# An antibody Fv against a protease inhibitor from Lactobacillales

The starting design was an antibody Fv modelled against a protease inhibitor from Lactobacillales, possibly a single domain of that protein. It sat along a helix near the target's N-terminus and reached into the neighbouring loops. All structures and binding outcomes here are predictions, with no laboratory measurement behind them.

Target sequence: MEMHFVRTEPEARRIAETFCAENTQTKTPMRVQQLSYPSDTDHSGGELYIYALSPAGFIIVSGDTRAHTILGYSFDNNLDLNHDNVRSMIEAYQTQINSLD

Starting design: VH: QVQLVQSGAEMKKPGSSVKVSCKASGGTSDIFTLDWVRQAPGQGLEWMGGIALASLVPKYAEKFQGRLTITADRATNTAYMELSSLRFEDTAIYYCARRDLDYDSELFFQYWGQGTLVTVSS VL: DIVMTQSPLSLPVTPGEPASISCRSNQSLLDSYGENLLNWYLQRPGQSPQVLIYFASNRLPGVPDRFSGSGSGTDFTLKISRVEAEDVGVYYCMQNNYTSTTFGPGTKVDIK

Co-folded model of the target and the binder:
């Protein structure tokens, strides 16, 4: 199997940074601050990547190039990964991506 | 495949405005920009500005700030540029060009429209 | 503001011979990931531009291997190992620093 559908974390991070740069005003820059998901203990592969932004916000990038690239974002609101709705969203997306195989 | 189709040629008088459209269709990317690049007769390429379709945030080259407005309609994937206070030196072919933002953040214009000739003359 | 220059501005060539085009920036184009944000375009007569090279040295699919890009930081080169008739046109380098896009002035390659 070739790996051309799999997006690595560095690739996803660069997409997130480019999305911030192109989709925000130059005078109010948004930056990728850190990887929020997966954590060091959460994954063996990347179905999706969630980045926290500075000064606020998040971007969810797909780990599979066959799906929509940006699954969700906000430049105003942080994402609380401990919230049940957020965990359900992550699980649903993982199921959807795994079904593409 | 991706196609960028621009509106037709325009004949304009100095001091007037022109509005050019660019409709994007096809392709698999769901995040992209549409940018405007012009080329005066016998001259090089000049980036004017662009707009990100996800946010509708425009950006402008400093030279055009104040007389260029870029907008888009997300429902139709169509961008528009309007250049006001036209001068003779604004005679050019105006290209729209597209950057997809979902390929390793590659910052190049892979897709170009056919160009729109705008002629400014009295 | 980023200023891009190219040399030469006009380059007459004999088919089968090599060609070399220089591009310079007044600021480093190296990003924090170690990639040079420099692209090369060809505009053939009567056509829209087409991208040939991205990140200074990567050929797009379908671009012949006689085209190669090199350089880093502020100095970049596009080489054509053996010029063919279809290579006639104007070559532009271009930078994008997330704030703005700047094209070089172009190098016209023509058969002498």
């Amino acid at each position: 199997m070739e790996m051309h559908f799999v997006r690595t974390e560095p690739e996803a991070r660069r997409i997130a940074e480019t999305f911030c740069a192109e989709n925000t005003q130059t005078k109010t820059p948004m930056r990728v601050q850190q990887l929020s998901y997966p954590s060091d203990t959460d994954h063996s592969g990347g179905e999706l990547y969630i980045y926290a932004l500075s000064p606020a916000g998040f971007i969810i990038v797909s780990g599979d190039t066959r799906a929509h690239t940006i699954l969700g974002y906000s430049f105003d609101n942080n994402l609380d990964l401990n919230h049940d709705n957020v965990r359900s969203m992550i699980e649903a997306y993982q199921t959807q991506i795994n079904s593409l195989d | 495949q991706v196609q960028l189709v621009q509106s037709g040629a325009e004949m304009k008088k100095p001091g007037s405005s022109v509005k050019v459209s660019c409709k994007a269709s096809g392709g698999t990317s769901d995040i992209f920009t549409l940018d405007w690049v012009r080329q005066a007769p016998g001259q090089g390429l000049e980036w004017m500005g662009g707009i990100a379709l996800a946010s509708l945030v425009p950006k402008y080259a400093e030279k055009f700030q104040g007389r260029l407005t870029i907008t888009a309609d997300r429902a139709t994937n169509t961008a528009y540029m309007e250049l006001s206070s036209l001068r003779f030196e604004d005679t050019a072919i105006y290209y729209c060009a597209r950057r997809d933002l979902d390929y390793d953040s590659e910052l190049f214009f892979q897709y170009w429209g056919q160009g729109t000739l705008v002629t400014v003359s009295s | 503001d980023i200023v891009m220059t190219q040399s030469p501005l006009s380059l007459p060539v004999t088919p089968g011979e090599p060609a070399s085009i220089s591009c310079r920036s007044n600021q480093s184009l190296l990003d924090s990931y170690g990639e040079n944000l420099l692209n090369w375009y060809l505009q053939r007569p009567g056509q829209s531009p087409q991208v040939l090279i991205y990140f200074a040295s990567n050929r797009l699919p379908g671009v012949p291997d006689r085209f190669s890009g090199s350089g880093s930081g502020t100095d970049f080169t596009l080489k054509i190992s053996r010029v063919e008739a279809e290579d006639v046109g104007v070559y532009y380098c271009m930078q994008n620093n997330y704030t703005s896009t700047t094209f070089g002035p172009g190098t016209k390659v023509d058969i002498k």

Antibody residues carry the prefix H: for the heavy chain or L: for the light chain, and unprefixed residues belong to the target. Numbering is sequential along each chain and follows no antibody scheme.

On the helix, L:Asp31 formed a salt bridge with Arg14, L:Tyr33 lay against Arg14 and Glu17, and H:Arg99 paired with Glu22. CDR-H2 covered the end of the helix, where H:Ser55 hydrogen-bonded to Asn23. H:Asp30, H:Ile31 and H:Asp102 met the loop running from His68 to Ile70.

Each variant was compared with the parent, meaning the best design up to that point, and its substitutions were carried forward only if it improved on that design.

## The charged face of the helix

H:D104H left predicted binding about the same, and the parent was retained. In CDR-H3, H:Asp104 had been close to the like charge of Glu11, whereas histidine had no consistent partner. Elsewhere, H:Asp102 gained a salt bridge with Arg7, H:Ala52 shifted from Asn23 to Glu22, and L:Thr99 lost Thr26. Removing an apparent repulsion brought no net benefit.

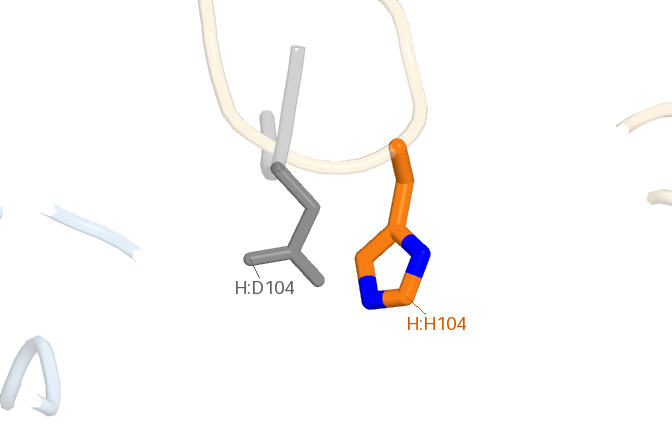
H:D104H is shown with the old binder laid onto the new pose, the old side chain gray and the new one orange; target residues, blue in these close-ups, are too distant to appear here. Each close-up shows one of several predicted models, with close polar atoms joined by dashes; only those that persist from model to model count as bonds in the text.

With L:Y33H, predicted binding was weaker. This CDR-L1 tyrosine had rested on Arg14 and Glu17 and hydrogen-bonded to the latter. The variant could not be placed reliably, but histidine's smaller ring and shorter reach probably made it a poor replacement in both roles.

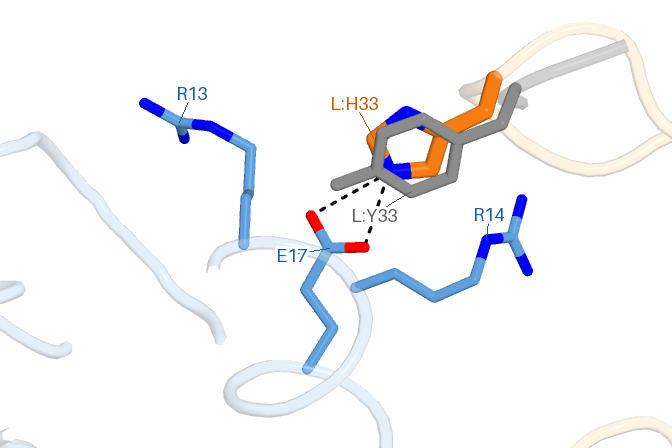
L:Y33H is shown with Arg13, Arg14 and Glu17.

## The heavy-chain loops around Phe19 and Glu22

The variant H:A54V/H:Q110A/L:E35D was expected to be a weaker binder. H:Ala54 in CDR-H2 had touched Phe19, H:Gln110 in CDR-H3 had made no regular contact, and L:Glu35 in CDR-L1 had only grazed Arg14. With an uncertain pose and simultaneous changes, the loss could not be assigned to any one substitution.

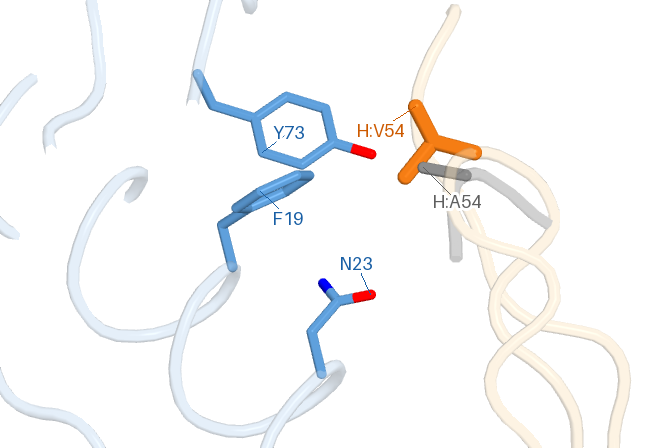
H:A54V is shown with Phe19, Asn23 and Tyr73.

H:R99I/H:D104Y was predicted to be damaging, and its binding geometry was unresolved. Tyrosine replaced the acid near Glu11, while isoleucine removed the positive charge that had paired with Glu22. Loss of that salt bridge was a plausible cause, although the bulky tyrosine may have contributed.

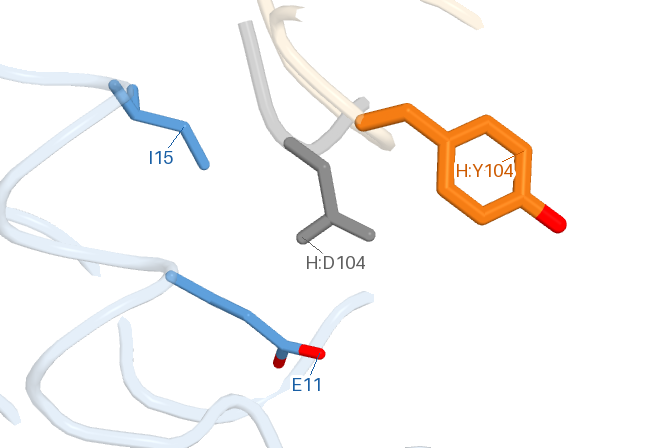
H:D104Y is shown with Glu11 and Ile15.

Predicted binding was weaker for H:A54M, which gave no dependable model of the complex. Methionine is hydrophobic and might seem a good partner for Phe19, but it extends much farther than alanine. The space beside the ring may have been too shallow for it.

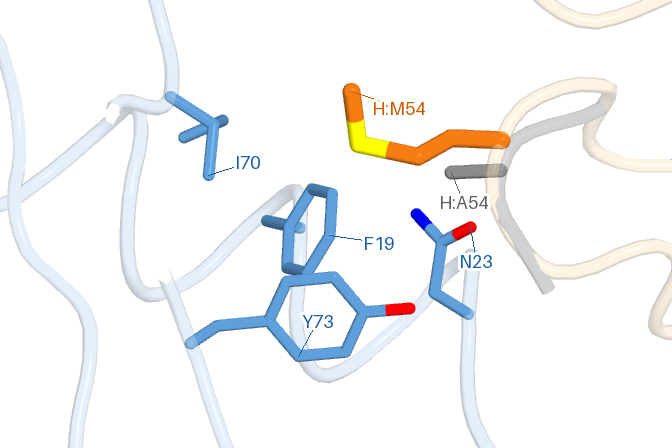
H:A54M is shown with Phe19, Asn23, Ile70 and Tyr73.

H:K59D also gave weaker predicted binding, with the pose in doubt. The CDR-H2 lysine had donated a hydrogen bond to the backbone of Ala21. Carbonyls near the C-terminal end of a helix suit a positive donor, whereas aspartate could not donate that bond and may have been repelled by nearby Glu22.

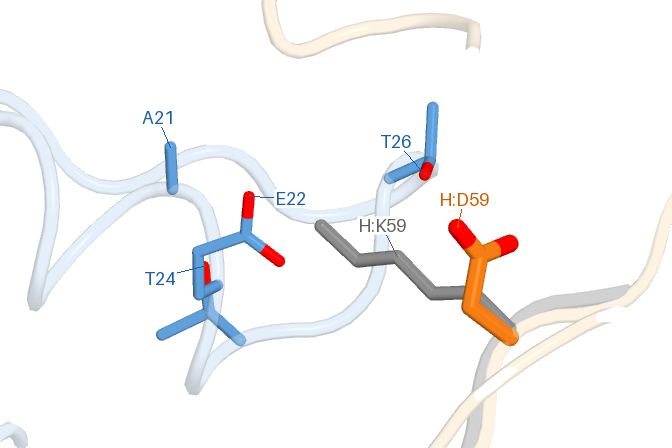
H:K59D is shown laid onto the parent's pose, with Ala21, Glu22, Thr24 and Thr26.

## CDR-H3 and its neighbours

H:D102W was expected to be a much weaker binder. The aspartate had sat against Thr69 and hydrogen-bonded to it. No trustworthy pose emerged for the variant, but a large indole probably fitted badly where a short, polar side chain had served.

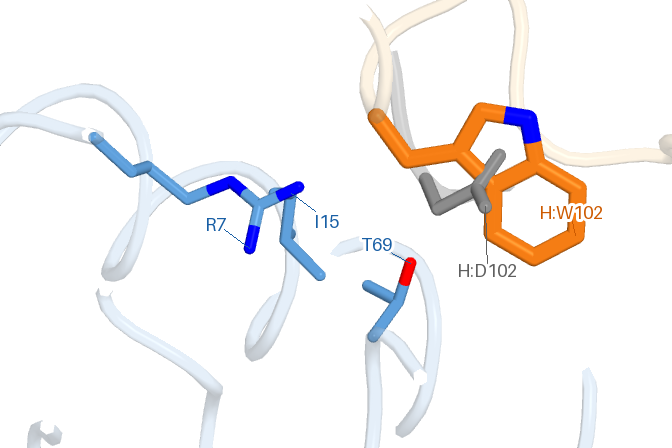
H:D102W is shown with Arg7, Ile15 and Thr69.

H:E106Q/L:E35D made predicted binding stronger and became the parent. H:Glu106 in CDR-H3 had lacked a regular partner, but glutamine hydrogen-bonded to Thr18. Its neutral amide can both donate and accept hydrogen bonds, and is easier to bury than a carboxylate. Meanwhile, the shorter L:Asp35 settled against Arg14 and formed a salt bridge where glutamate had made only slight contact.

These gains came with losses: H:Ile31 left Thr69, H:Ala52 left Asn23, and H:Ser55 gave up its bond to the Asn23 backbone. Neither substitution was tested alone, so the credit belonged to the pair.

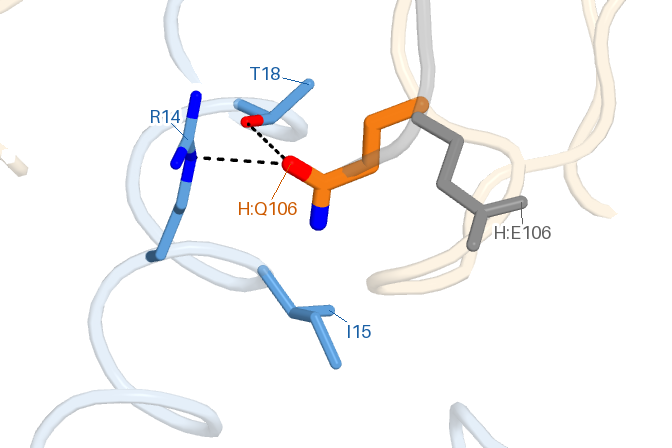
H:E106Q is shown with Arg14, Ile15 and Thr18, the old binder laid onto the new pose.

H:D104P was predicted to be advantageous and was carried forward. In this parent the aspartate had no persistent target contact, and proline made none either. However, H:Gln106 gained a hydrogen bond to the Arg14 backbone and H:Lys59 came against Glu22, while L:Phe55 drew away from Arg14. Proline restricts backbone rotation and may have held CDR-H3 in a useful shape. That would fit the earlier lack of benefit from histidine, although direct contacts could not explain the gain.

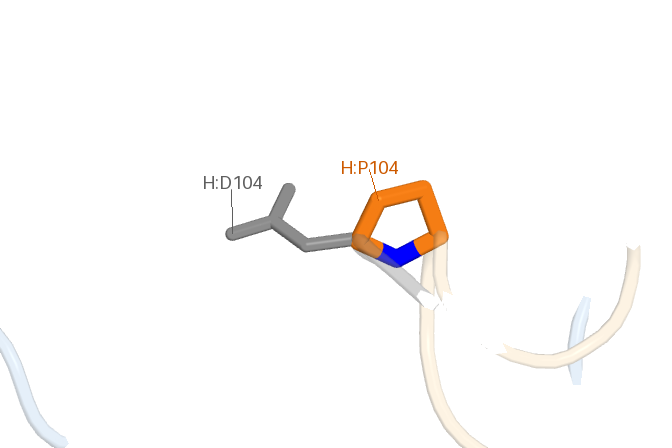
H:D104P is shown with the old binder laid onto the new pose and no target residue near enough to draw.

## Contacts along the length of the helix

Predicted binding was much weaker for H:A54E/H:D102N/L:Y33E, and the Fv adopted a different pose. H:Glu54 exchanged alanine's contact with Phe19 for packing on Arg14 and Thr18 and a salt bridge with Arg14. H:Asn102 had no steady partner, whereas aspartate had paired with Arg7 in this parent. L:Glu33 abandoned the tyrosine's site at Arg13, Arg14 and Glu17 for the Gln25 to Lys27 segment, where it formed hydrogen bonds. These new contacts belonged to a less favourable arrangement overall, so they were no evidence of useful substitutions.

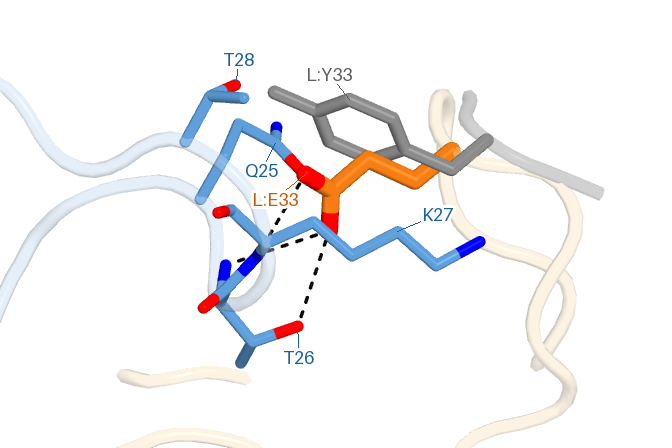
L:Y33E is shown with Gln25, Thr26, Lys27 and Thr28, the old binder laid onto the new pose.

H:A52G/H:L101K/L:F55L was predicted to be severely damaging and could not be positioned with confidence. H:Ala52 had touched Glu22, and L:Phe55 in CDR-L2 had just brushed Arg14. H:Leu101 had by then nestled among Ile15, Thr18, Phe19 and Ile70. Putting a charge into that largely nonpolar site was the likeliest problem, though its effect was not isolated.

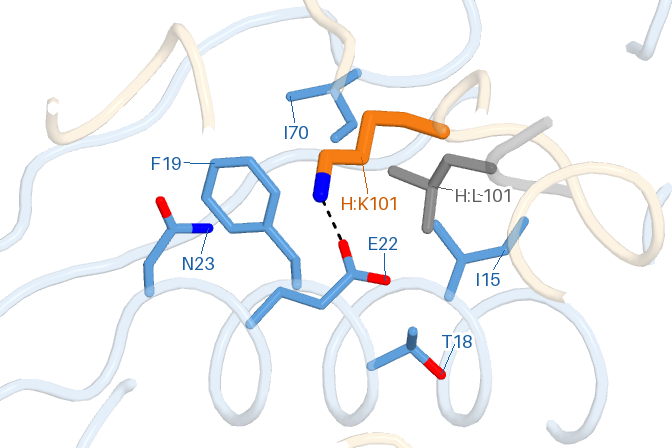
H:L101K is shown with Ile15, Thr18, Phe19, Glu22, Asn23 and Ile70.

The variant H:S55D/L:Y33D was expected to bind far more weakly, and its placement was uncertain. H:Ser55 had hydrogen-bonded to Asn23 through both its side chain and its backbone, a close fit that aspartate might have disturbed. At L:33, aspartate removed the ring that covered Arg13, Arg14 and Glu17, and probably set a negative charge near Glu17. Either change could have been costly.

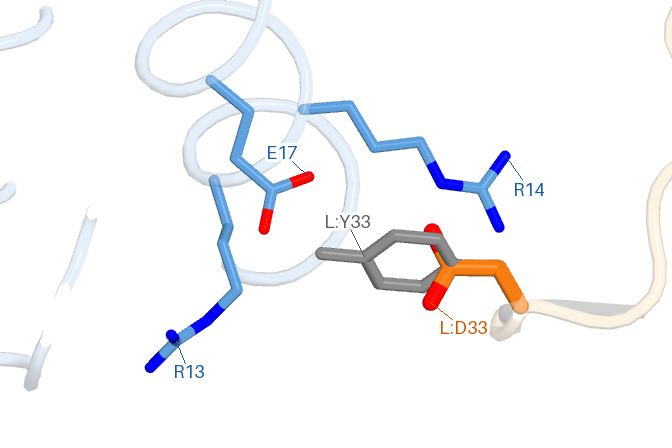
L:Y33D is shown laid onto the parent's pose, with Arg13, Arg14 and Glu17.

Much weaker binding was also predicted for H:R99Y/H:Y103E/L:Y98I, again without a reliable pose. The substitutions removed the salt-bridge partner of Glu22, replaced the ring lying on Glu11 and Arg14 with an acid, and changed the CDR-L3 tyrosine that had rested on Thr18. Their separate effects were unknown, but both variants lacking H:Arg99 had fared worse than their parents.

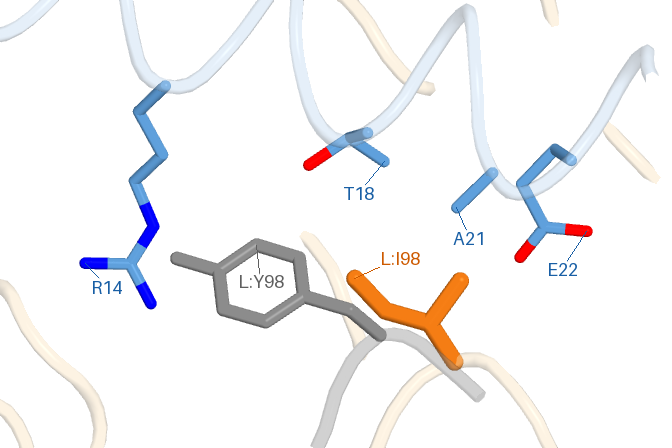
L:Y98I is shown with Arg14, Thr18, Ala21 and Glu22.

## The surfaces beside Arg14 and Asn23

H:L107F gave stronger predicted binding and became the new parent. The CDR-H3 leucine had not consistently reached the target, whereas phenylalanine lay against Arg14. An aromatic face can cover arginine's aliphatic stem or interact with its guanidinium group, either of which could account for the gain from this single substitution.

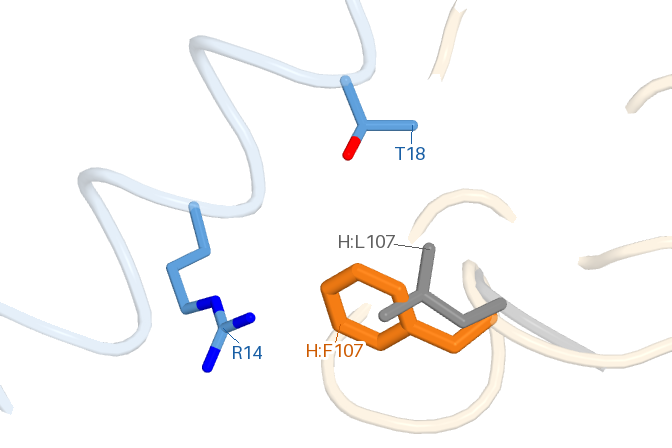
H:L107F is shown with Arg14 and Thr18.

H:A54V, now tested alone, was predicted to be tolerated, with no clear change in binding, and the parent was kept. Alanine had only skimmed Phe19 and Asn23 in this background, while valine packed against Phe19 and Tyr73. The site apparently had room for a compact branched group, although it had not favoured the longer methionine. Extra contact did not by itself bring an improvement.

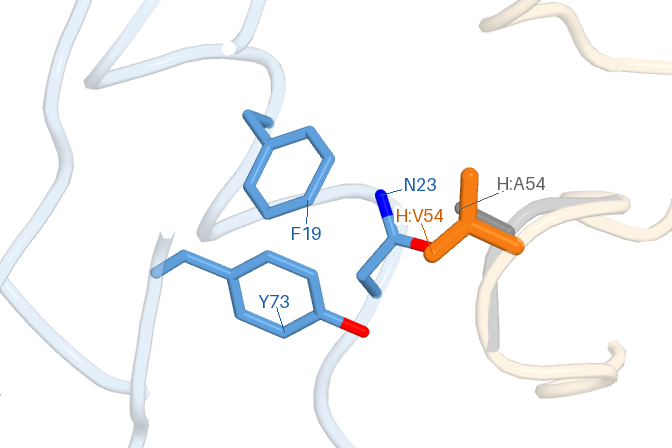
H:A54V is shown with Phe19, Asn23 and Tyr73.

H:I31L/H:V57K/H:F107V was expected to be a far weaker binder. In CDR-H1, leucine kept the isoleucine's contacts with Phe19 and Ile70 and added Thr69. In CDR-H2, H:Lys57 traded valine's packing on Asn23 for a hydrogen bond to the Thr24 backbone. H:Lys59 lost its own bond to that backbone but gained a salt bridge with Glu22.

H:Val107 no longer reached Arg14, H:Gln106 lost its bond to the Arg14 backbone, and H:Thr33 left Glu22. Given the preceding benefit of phenylalanine, its removal probably contributed, but it could not be held responsible for the whole decline.

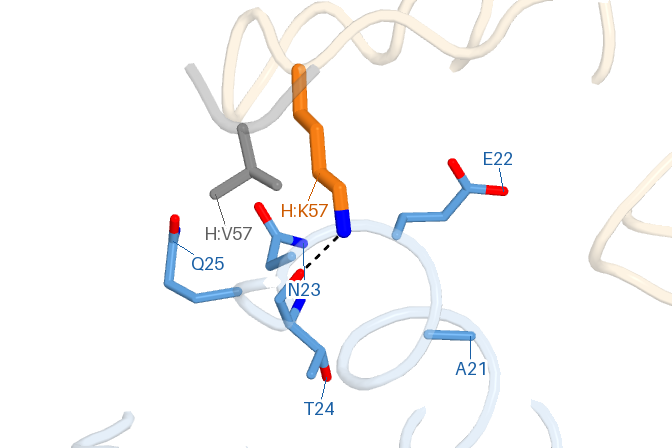
H:V57K is shown with Ala21, Glu22, Asn23, Thr24 and Gln25.

For H:A52S/H:A54V/L:S100P, predicted binding was stronger, and the substitutions were kept. H:Ser52 replaced alanine's contact with Glu22 with a hydrogen bond to Asn23, whose amide is a natural partner for a hydroxyl. H:Val54 fitted against Phe19, Asn23 and Tyr73. Position L:100 in CDR-L3 made no lasting contact as either serine or proline, so any effect there was probably indirect.

Elsewhere, H:Ile31 regained Thr69 and H:Asp102 recovered its hydrogen bond to that residue, while L:Tyr98 lost Thr18 and Ala21. Since valine alone had been neutral, the gain probably required at least one of the other substitutions.

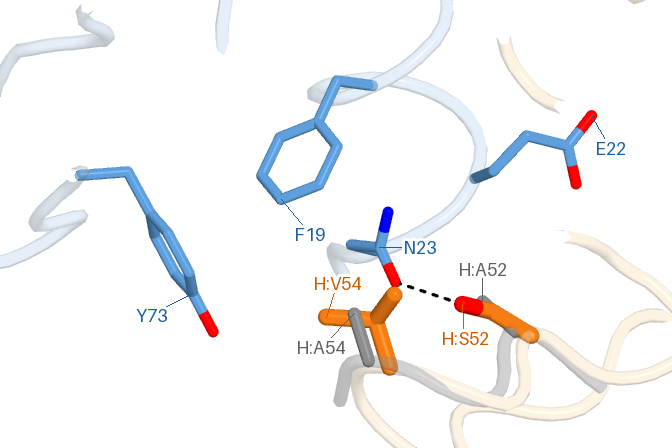
H:A54V and H:A52S are shown with Phe19, Glu22, Asn23 and Tyr73.

## What this target asks of a binder

That last variant was the best design overall. It carried H:A52S/H:A54V/H:D104P/H:E106Q/H:L107F/L:E35D/L:S100P, had a confidently modelled interface, and was predicted to bind much more strongly than the starting Fv.

Final design: VH: QVQLVQSGAEMKKPGSSVKVSCKASGGTSDIFTLDWVRQAPGQGLEWMGGISLVSLVPKYAEKFQGRLTITADRATNTAYMELSSLRFEDTAIYYCARRDLDYPSQFFFQYWGQGTLVTVSS VL: DIVMTQSPLSLPVTPGEPASISCRSNQSLLDSYGDNLLNWYLQRPGQSPQVLIYFASNRLPGVPDRFSGSGSGTDFTLKISRVEAEDVGVYYCMQNNYTPTTFGPGTKVDIK

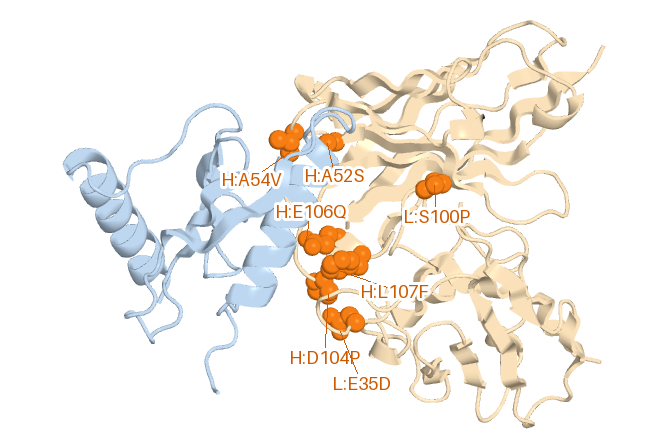
The whole final complex is shown with the target pale blue, the binder pale orange and the side chains that differ from the start as orange spheres.

The predictions favoured surrounding Arg14 with short acids at L:31 and L:35 and aromatic rings at L:33, H:103 and H:107. Single substitutions supported tyrosine at L:33, which also hydrogen-bonded to Glu17, and phenylalanine at H:107. Nearby, the preferred CDR-H3 carried a neutral amide at H:106 for Thr18 and a proline at H:104.

Toward the end of the helix, the models favoured arginine at H:99 for Glu22, lysine at H:59 for the Ala21 and Thr24 backbone, and small hydroxyl side chains at H:52 and H:55 for Asn23. Alanine or valine suited H:54 beside Phe19. The best designs also kept hydrophobic residues at H:31, H:57 and H:101, and a short acid at H:102 for Arg7 and Thr69.

The predictions argued most directly against methionine at H:54, aspartate at H:59, tryptophan at H:102 and histidine at L:33. With less certainty, because the changes came in groups, they also disfavoured removing H:Arg99, placing acids at H:54, H:55, H:103 or L:33, and putting lysine at H:57 or H:101.